Scientist: The target is ribosome maturation factor RimM from Myxococcota: MARDSSEFLEIGYVARPHGIRGELRVVTHEPSSSTLLSVSRMAIADAVYEVASVRAVSGGGSADGAFLVRLRGLGDRNAAELLRGRPVGVARDELPLEDDEVFLADLVGCAVVLEDGTAYGVIAAIDAGPQDRLVIHDGEVERLLPLVSEFVLDVDLEAERVVVAPPEGLPESPRR
The starting minibinder is: RRRIVGPPFERKYTSKKGNEYTLNFFPFEVPGLNQYYTVIRREGRKPMRVSIRADSDEEAFRAVAEIIEEEEQ

Predicted starting complex, target first:
Amino acid sequence: MARDSSEFLEIGYVARPHGIRGELRVVTHEPSSSTLLSVSRMAIADAVYEVASVRAVSGGGSADGAFLVRLRGLGDRNAAELLRGRPVGVARDELPLEDDEVFLADLVGCAVVLEDGTAYGVIAAIDAGPQDRLVIHDGEVERLLPLVSEFVLDVDLEAERVVVAPPEGLPESPRR
Amino acid sequence: RRRIVGPPFERKYTSKKGNEYTLNFFPFEVPGLNQYYTVIRREGRKPMRVSIRADSDEEAFRAVAEIIEEEEQ
């Protein structure tokens, strides 16, 4: 695949190979960046690689700026060793437009509270459809809350907390 | 800008060491292969975030299971 270096922005570097299957430990220049979790390609040395998987090292949001990356076509430690120390670039069109962008998947597991702090349950899932809804479990009860700004007032992923203002009379059903 | 393309789904996985995980998959449409944003949960641990590119839900699940087994070594 031909390299298009005018379209790639350096965001980190290969710290070292990881394991025997060609996985790379990649450190991002910005330690709080999660961009690597959302890209489909990485430019390293003279090649562009398709991403097979990326995982954050040390606890979910890589505060240390480190990720373990598997690239398609890079399947052994010897090939990975040739990339040690090399810059890692990502396509400009895969960079996030805003620093505070929220992935819906990060909402699962967050505690849900009302504006006054009253507990309202935990987000168990996202019910995808024409209107996305939060599946909220509160004891033995399940509620489906539309994911709209009128009802979802604040998202604090560091605290794992979402503040909601549900509509009056929101239906409840037995928890599945 | 990314959107959830398919419905989210959940899988349970018990590792070879007997640890039980809940895996929440959020499929995204991207050029080439589907991307699966996955949250790996285990009681008493902070969730781990993984991005998987795979041809199918089953392939994505197997990739996550392999990651879990490697992390437990």

Colleague: The structures and outcomes here are computed rather than measured, so real binding may differ.

Scientist: Should the binder replacement Q35Y go into affinity maturation?

Colleague: Yes; it is predicted to boost binding greatly. With Q35, the binder has no reliable placement. Y35, on its third strand, rests against target S40 and V51 and hydrogen-bonds to the V51 backbone. A ring with a hydroxyl can do both jobs, which probably anchors the binder. This becomes the template for the next step.

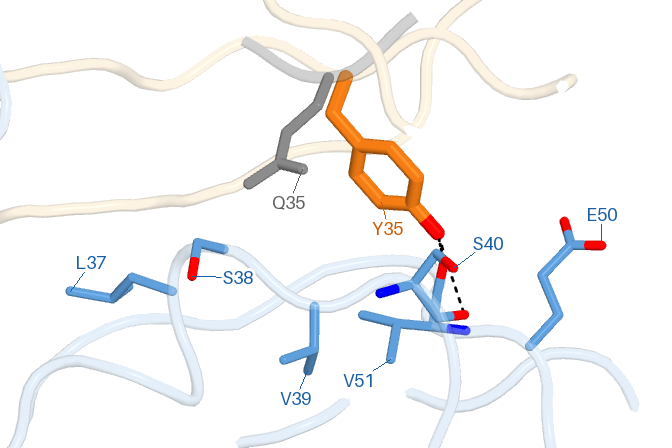
Q35Y, with the old side chain gray, the new one orange, and target residues including S40 and V51 blue. The close-ups each come from a single predicted structure, whose polar contacts are dashed; the text counts only contacts that most of the models share.

Scientist: Is R49D worth pursuing?

Colleague: Not on this template; predicted binding is far worse. R49, on the binder's fourth strand, contacts target L37 and pairs backbones with A56. With aspartate, the placement becomes uncertain. Losing the long side chain may matter in this setting.

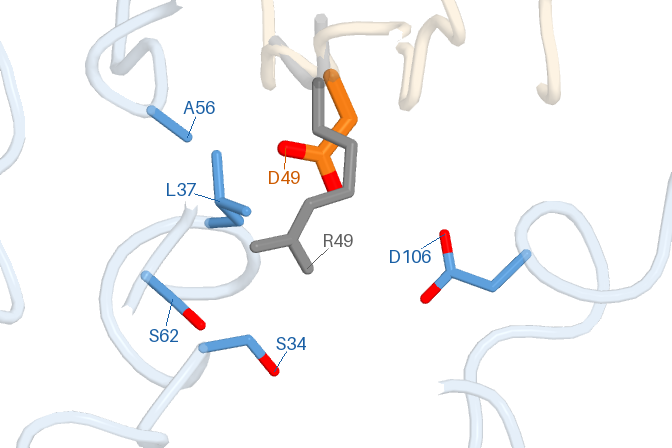
R49D laid onto the earlier pose, near target L37, A56 and D106.

Scientist: How does S51A alter recognition?

Colleague: Modelled recognition worsens sharply, so the template stays. Binder S51 touches target L37, hydrogen-bonds to its backbone and pairs backbones with V54. Alanine lacks the hydroxyl, and the binder docks differently, with A51 against target P167, G169 and L170 and backbone-bonded to E168.

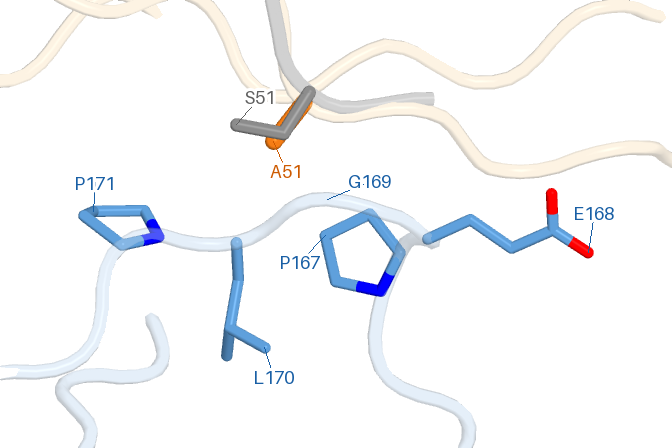
S51A with the old binder laid onto the new pose, near target P167, E168 and L170.

Scientist: Would R53Y bind more weakly than the template, or more strongly?

Colleague: Far more weakly, by prediction. Binder R53, also on the fourth strand, forms a salt bridge with target E50 and both packs and pairs backbones with A52, despite the like charge of R72 nearby. Tyrosine leaves no dependable pose, perhaps because a rigid ring suits this polar spot poorly.

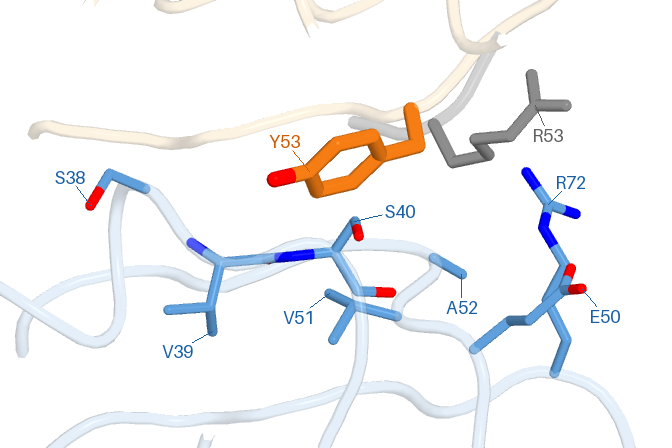
R53Y near target E50, A52 and R72.

Scientist: Is R1W an upgrade?

Colleague: No, it's predicted to be a sideways move. At the binder's tip, R1 only grazes target D93 and L97, whereas tryptophan lies against V102 and F103. That hydrophobic contact brings no evident benefit, and R1 stays.

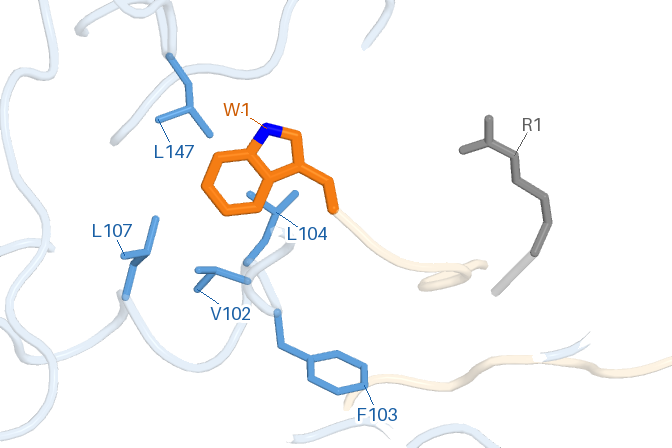
R1W with the old binder laid onto the new pose, near target V102 and F103.

Scientist: Does P31S confer improved recognition?

Colleague: Yes, computed recognition improves. P31, in a binder loop, makes no lasting contact. Serine can donate and accept hydrogen bonds, and it bonds to target R41 and E94, while binder V30 gains packing against E94. These links plausibly secure the loop, and S31 joins the template.

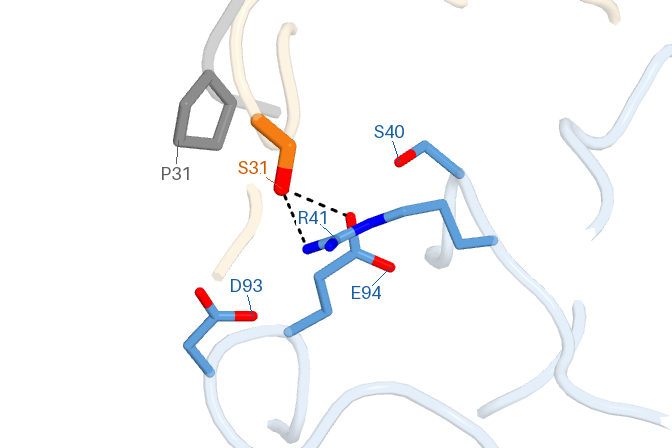
P31S near target R41 and E94.

Scientist: Should M48I go into affinity maturation?

Colleague: It's optional; predicted binding is about the same. On the binder's fourth strand, M48 brushes target R55 and A56, while isoleucine sits against R55. Binder R3 gains a hydrogen bond to the target's S38 backbone, but binder R1 loses its backbone bond with target D93. The changes may cancel, and M48 stays.

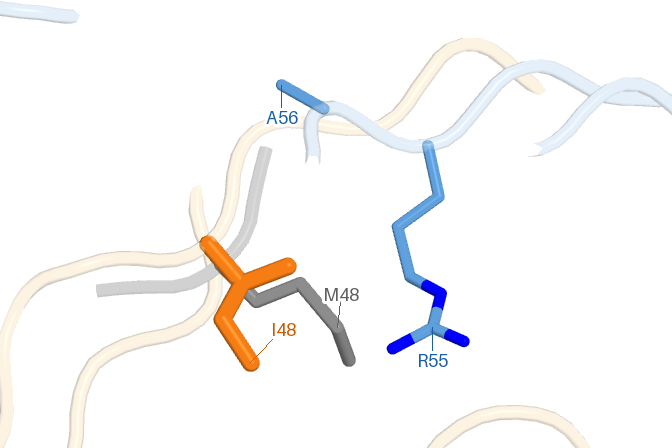
M48I near target R55 and A56.

Scientist: Is the combination of I40V, R49D and I52V worth pursuing?

Colleague: Yes, it is expected to bind better, and all three enter the template. Binder position 40 has no persistent target contact either way, and 52 still just skims target A52 and S53. D49 keeps the backbone bond with target A56 but gives up arginine's packing against L37 and A56 and its salt bridge with D106. Binder E71 gains contact with target R55. The contacts don't clearly explain the gain, and no single replacement earns the credit. Since R49D alone was harmful earlier, context evidently matters.

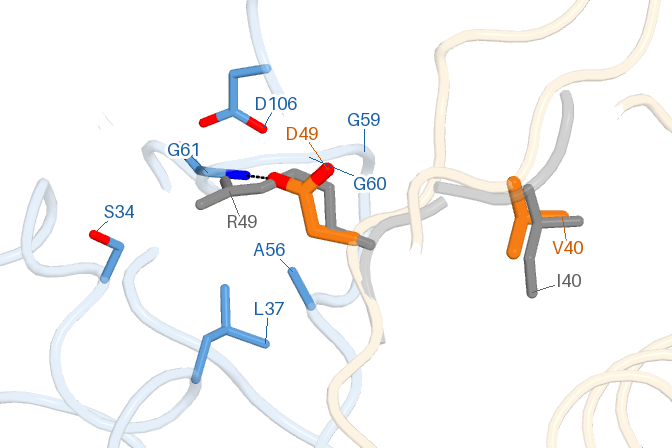
R49D and I40V, with target L37, A56 and D106.

Scientist: How does S51A alter recognition on this template?

Colleague: Predicted recognition is essentially unchanged. The pose shifts and the hydrogen bond to target L37 goes, but alanine still touches L37 and pairs backbones with V54. The hydroxyl seems dispensable here, perhaps because the intervening replacements steady the binder. The template keeps S51.

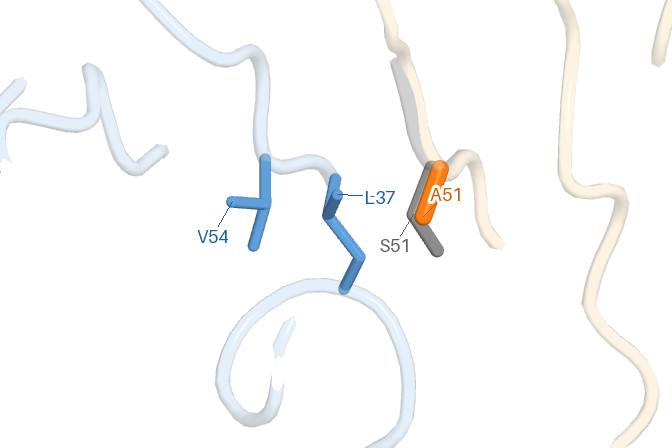
S51A near target L37 and V54.

Scientist: Would V30Y bind more weakly or more strongly?

Colleague: Much more weakly, the prediction suggests. V30, on the binder's second strand, nestles against target S40 and E94. Tyrosine leaves E94 and spreads over S38, V39 and S40. Binder Y37 picks up target P130, but binder F28 loses target S38, so the large ring may be displacing its neighbour.

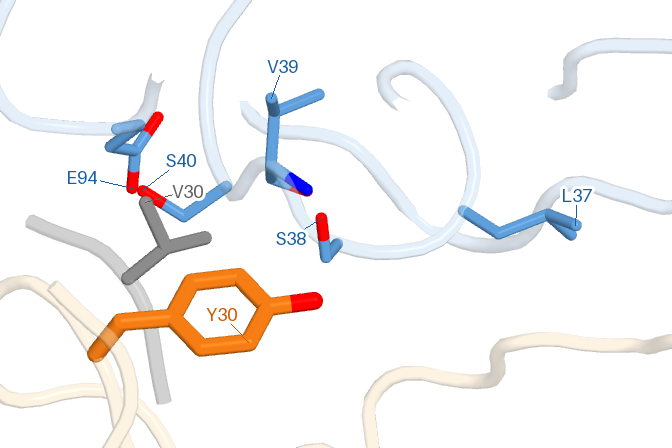
V30Y near target S38, V39, S40 and E94.

Scientist: Is R53Q an upgrade over the template?

Colleague: No, computed binding is roughly level, and R53 stays. Glutamine preserves the packing and backbone bond with target A52, and trades the salt bridge for hydrogen bonds to E50 and R72. Binder R2 and Y37 also gain contacts with target P130. A flexible polar side chain apparently suffices without a charge.

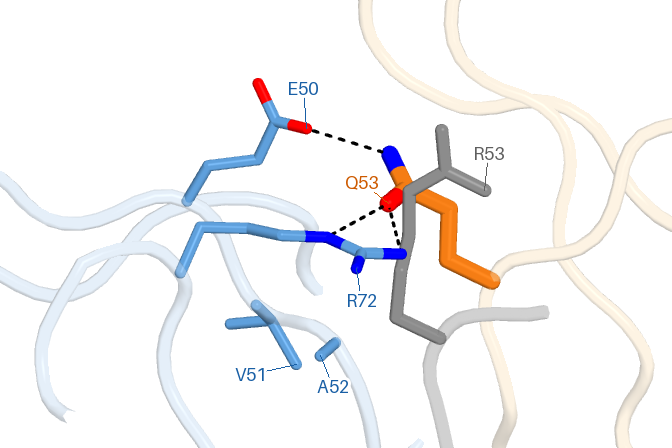
R53Q near target E50, A52 and R72.

Scientist: Does F28R improve recognition?

Colleague: No, modelled recognition worsens. The F28 ring, on the binder's second strand, lies against target S38, whereas arginine hardly reaches L37 and S38. In the shifted pose, binder R2 and V30 gain target S38 and V39 respectively, while binder R1 loses target L97. The flat ring probably covers this surface better, and it stays.

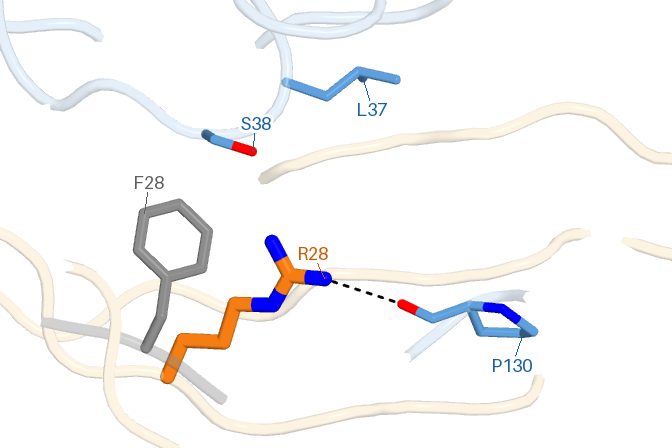
F28R near target L37, S38 and P130.

Scientist: Should V30L, V39P and E70K go into affinity maturation together?

Colleague: No; they are predicted to undermine binding severely. Like tyrosine, binder L30 trades target E94 for S38 and V39. The pose shifts, with binder F28 losing target S38 and binder V52 gaining target S53. Binder position 39 makes no stable contact either way, though proline could disrupt its strand. On the binder's helix, E70 forms salt bridges with target R21 and R70 but sits near the like-charged E23; lysine pairs with E23 but approaches the positive R55. Any of the three could contribute.

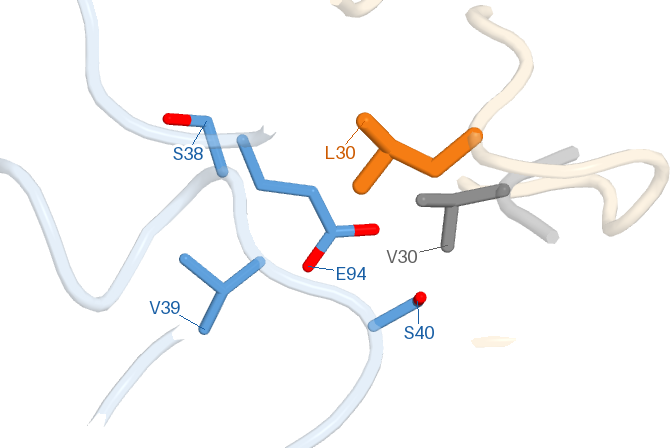
V30L near target S38, V39, S40 and E94.

Scientist: Is the variant with P8V, D49N and R53W worth pursuing?

Colleague: No, predicted binding is far worse. In the template, loop residue P8 has no consistent contact, D49 pairs backbones with target A56, and R53 engages target E50 and A52. The variant cannot be placed reliably. Tryptophan echoes the trouble with tyrosine at 53, but this step doesn't isolate it.

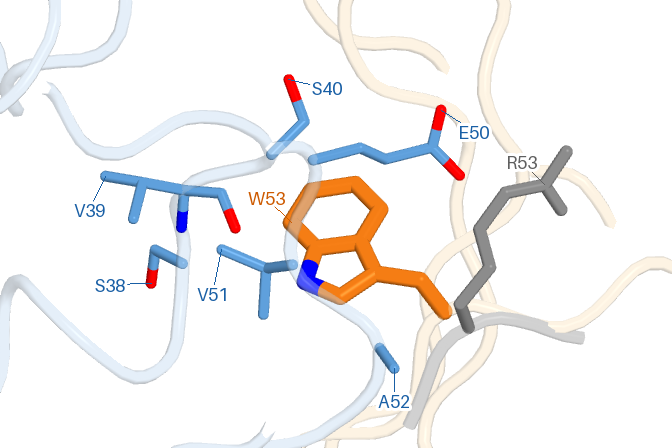
R53W laid onto the earlier pose, near target E50, V51 and A52.

Scientist: How does V30H alter recognition?

Colleague: Recognition is expected to worsen greatly. Histidine keeps valine's contact with target E94 and hydrogen-bonds to the S38 backbone, but no longer packs against S40. Binder Y35 gains a bond to the target's S40 backbone, while binder S31 loses its bond to target E94. Again, a larger residue seems to disturb its neighbours, so V30 stays.

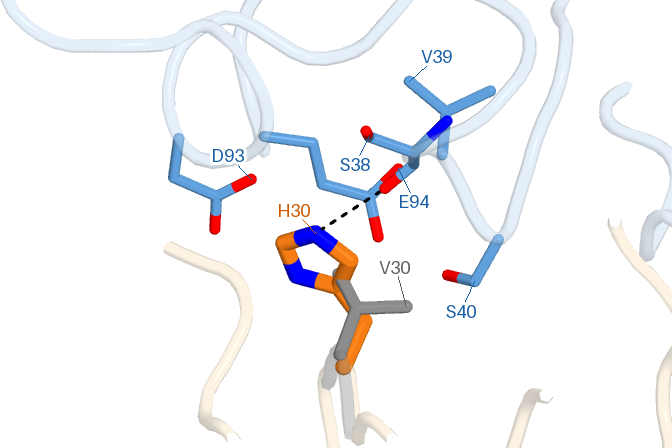
V30H near target S38, S40 and E94.

Scientist: Which design is best overall?

Colleague: The one carrying P31S, Q35Y, I40V, R49D and I52V, which has a confidently modelled interface and is predicted to bind far better than the start: RRRIVGPPFERKYTSKKGNEYTLNFFPFEVSGLNYYYTVVRREGRKPMDVSVRADSDEEAFRAVAEIIEEEEQ

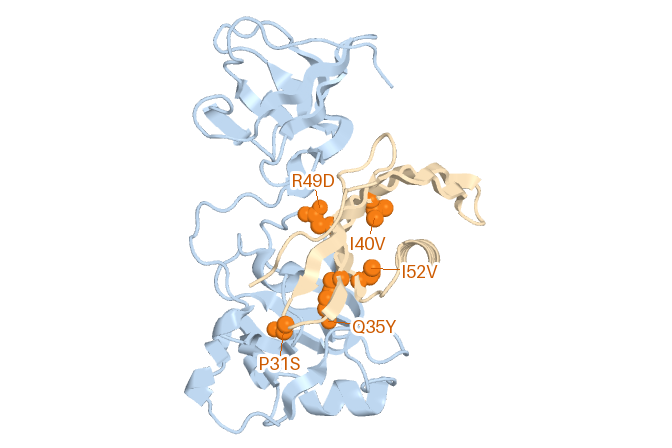
The final complex, with the target pale blue, the binder pale orange, and side chains that differ from the start as orange spheres.

Scientist: What does this target want from a binder?

Colleague: The predictions favor a strand whose backbone, at binder positions 49, 51 and 53, pairs with target A56, V54 and A52. Beside it, they favor tyrosine at 35 against target S40 and V51, phenylalanine at 28 over target S38, compact valine at 30, and a small hydrogen-bonding serine at 31 for target R41 and E94. Binder position 53 suits a flexible polar residue, arginine or glutamine, facing target E50. The binder's acidic E70 and E71 meet target R21, R70 and R55, though neither is tested alone.

The predictions argue against larger residues at binder position 30, aromatic rings at 53 and arginine at 28. Aspartate at 49 and alanine at 51 are tolerated in one setting and very costly in another, so each needs judging alongside the rest of the sequence.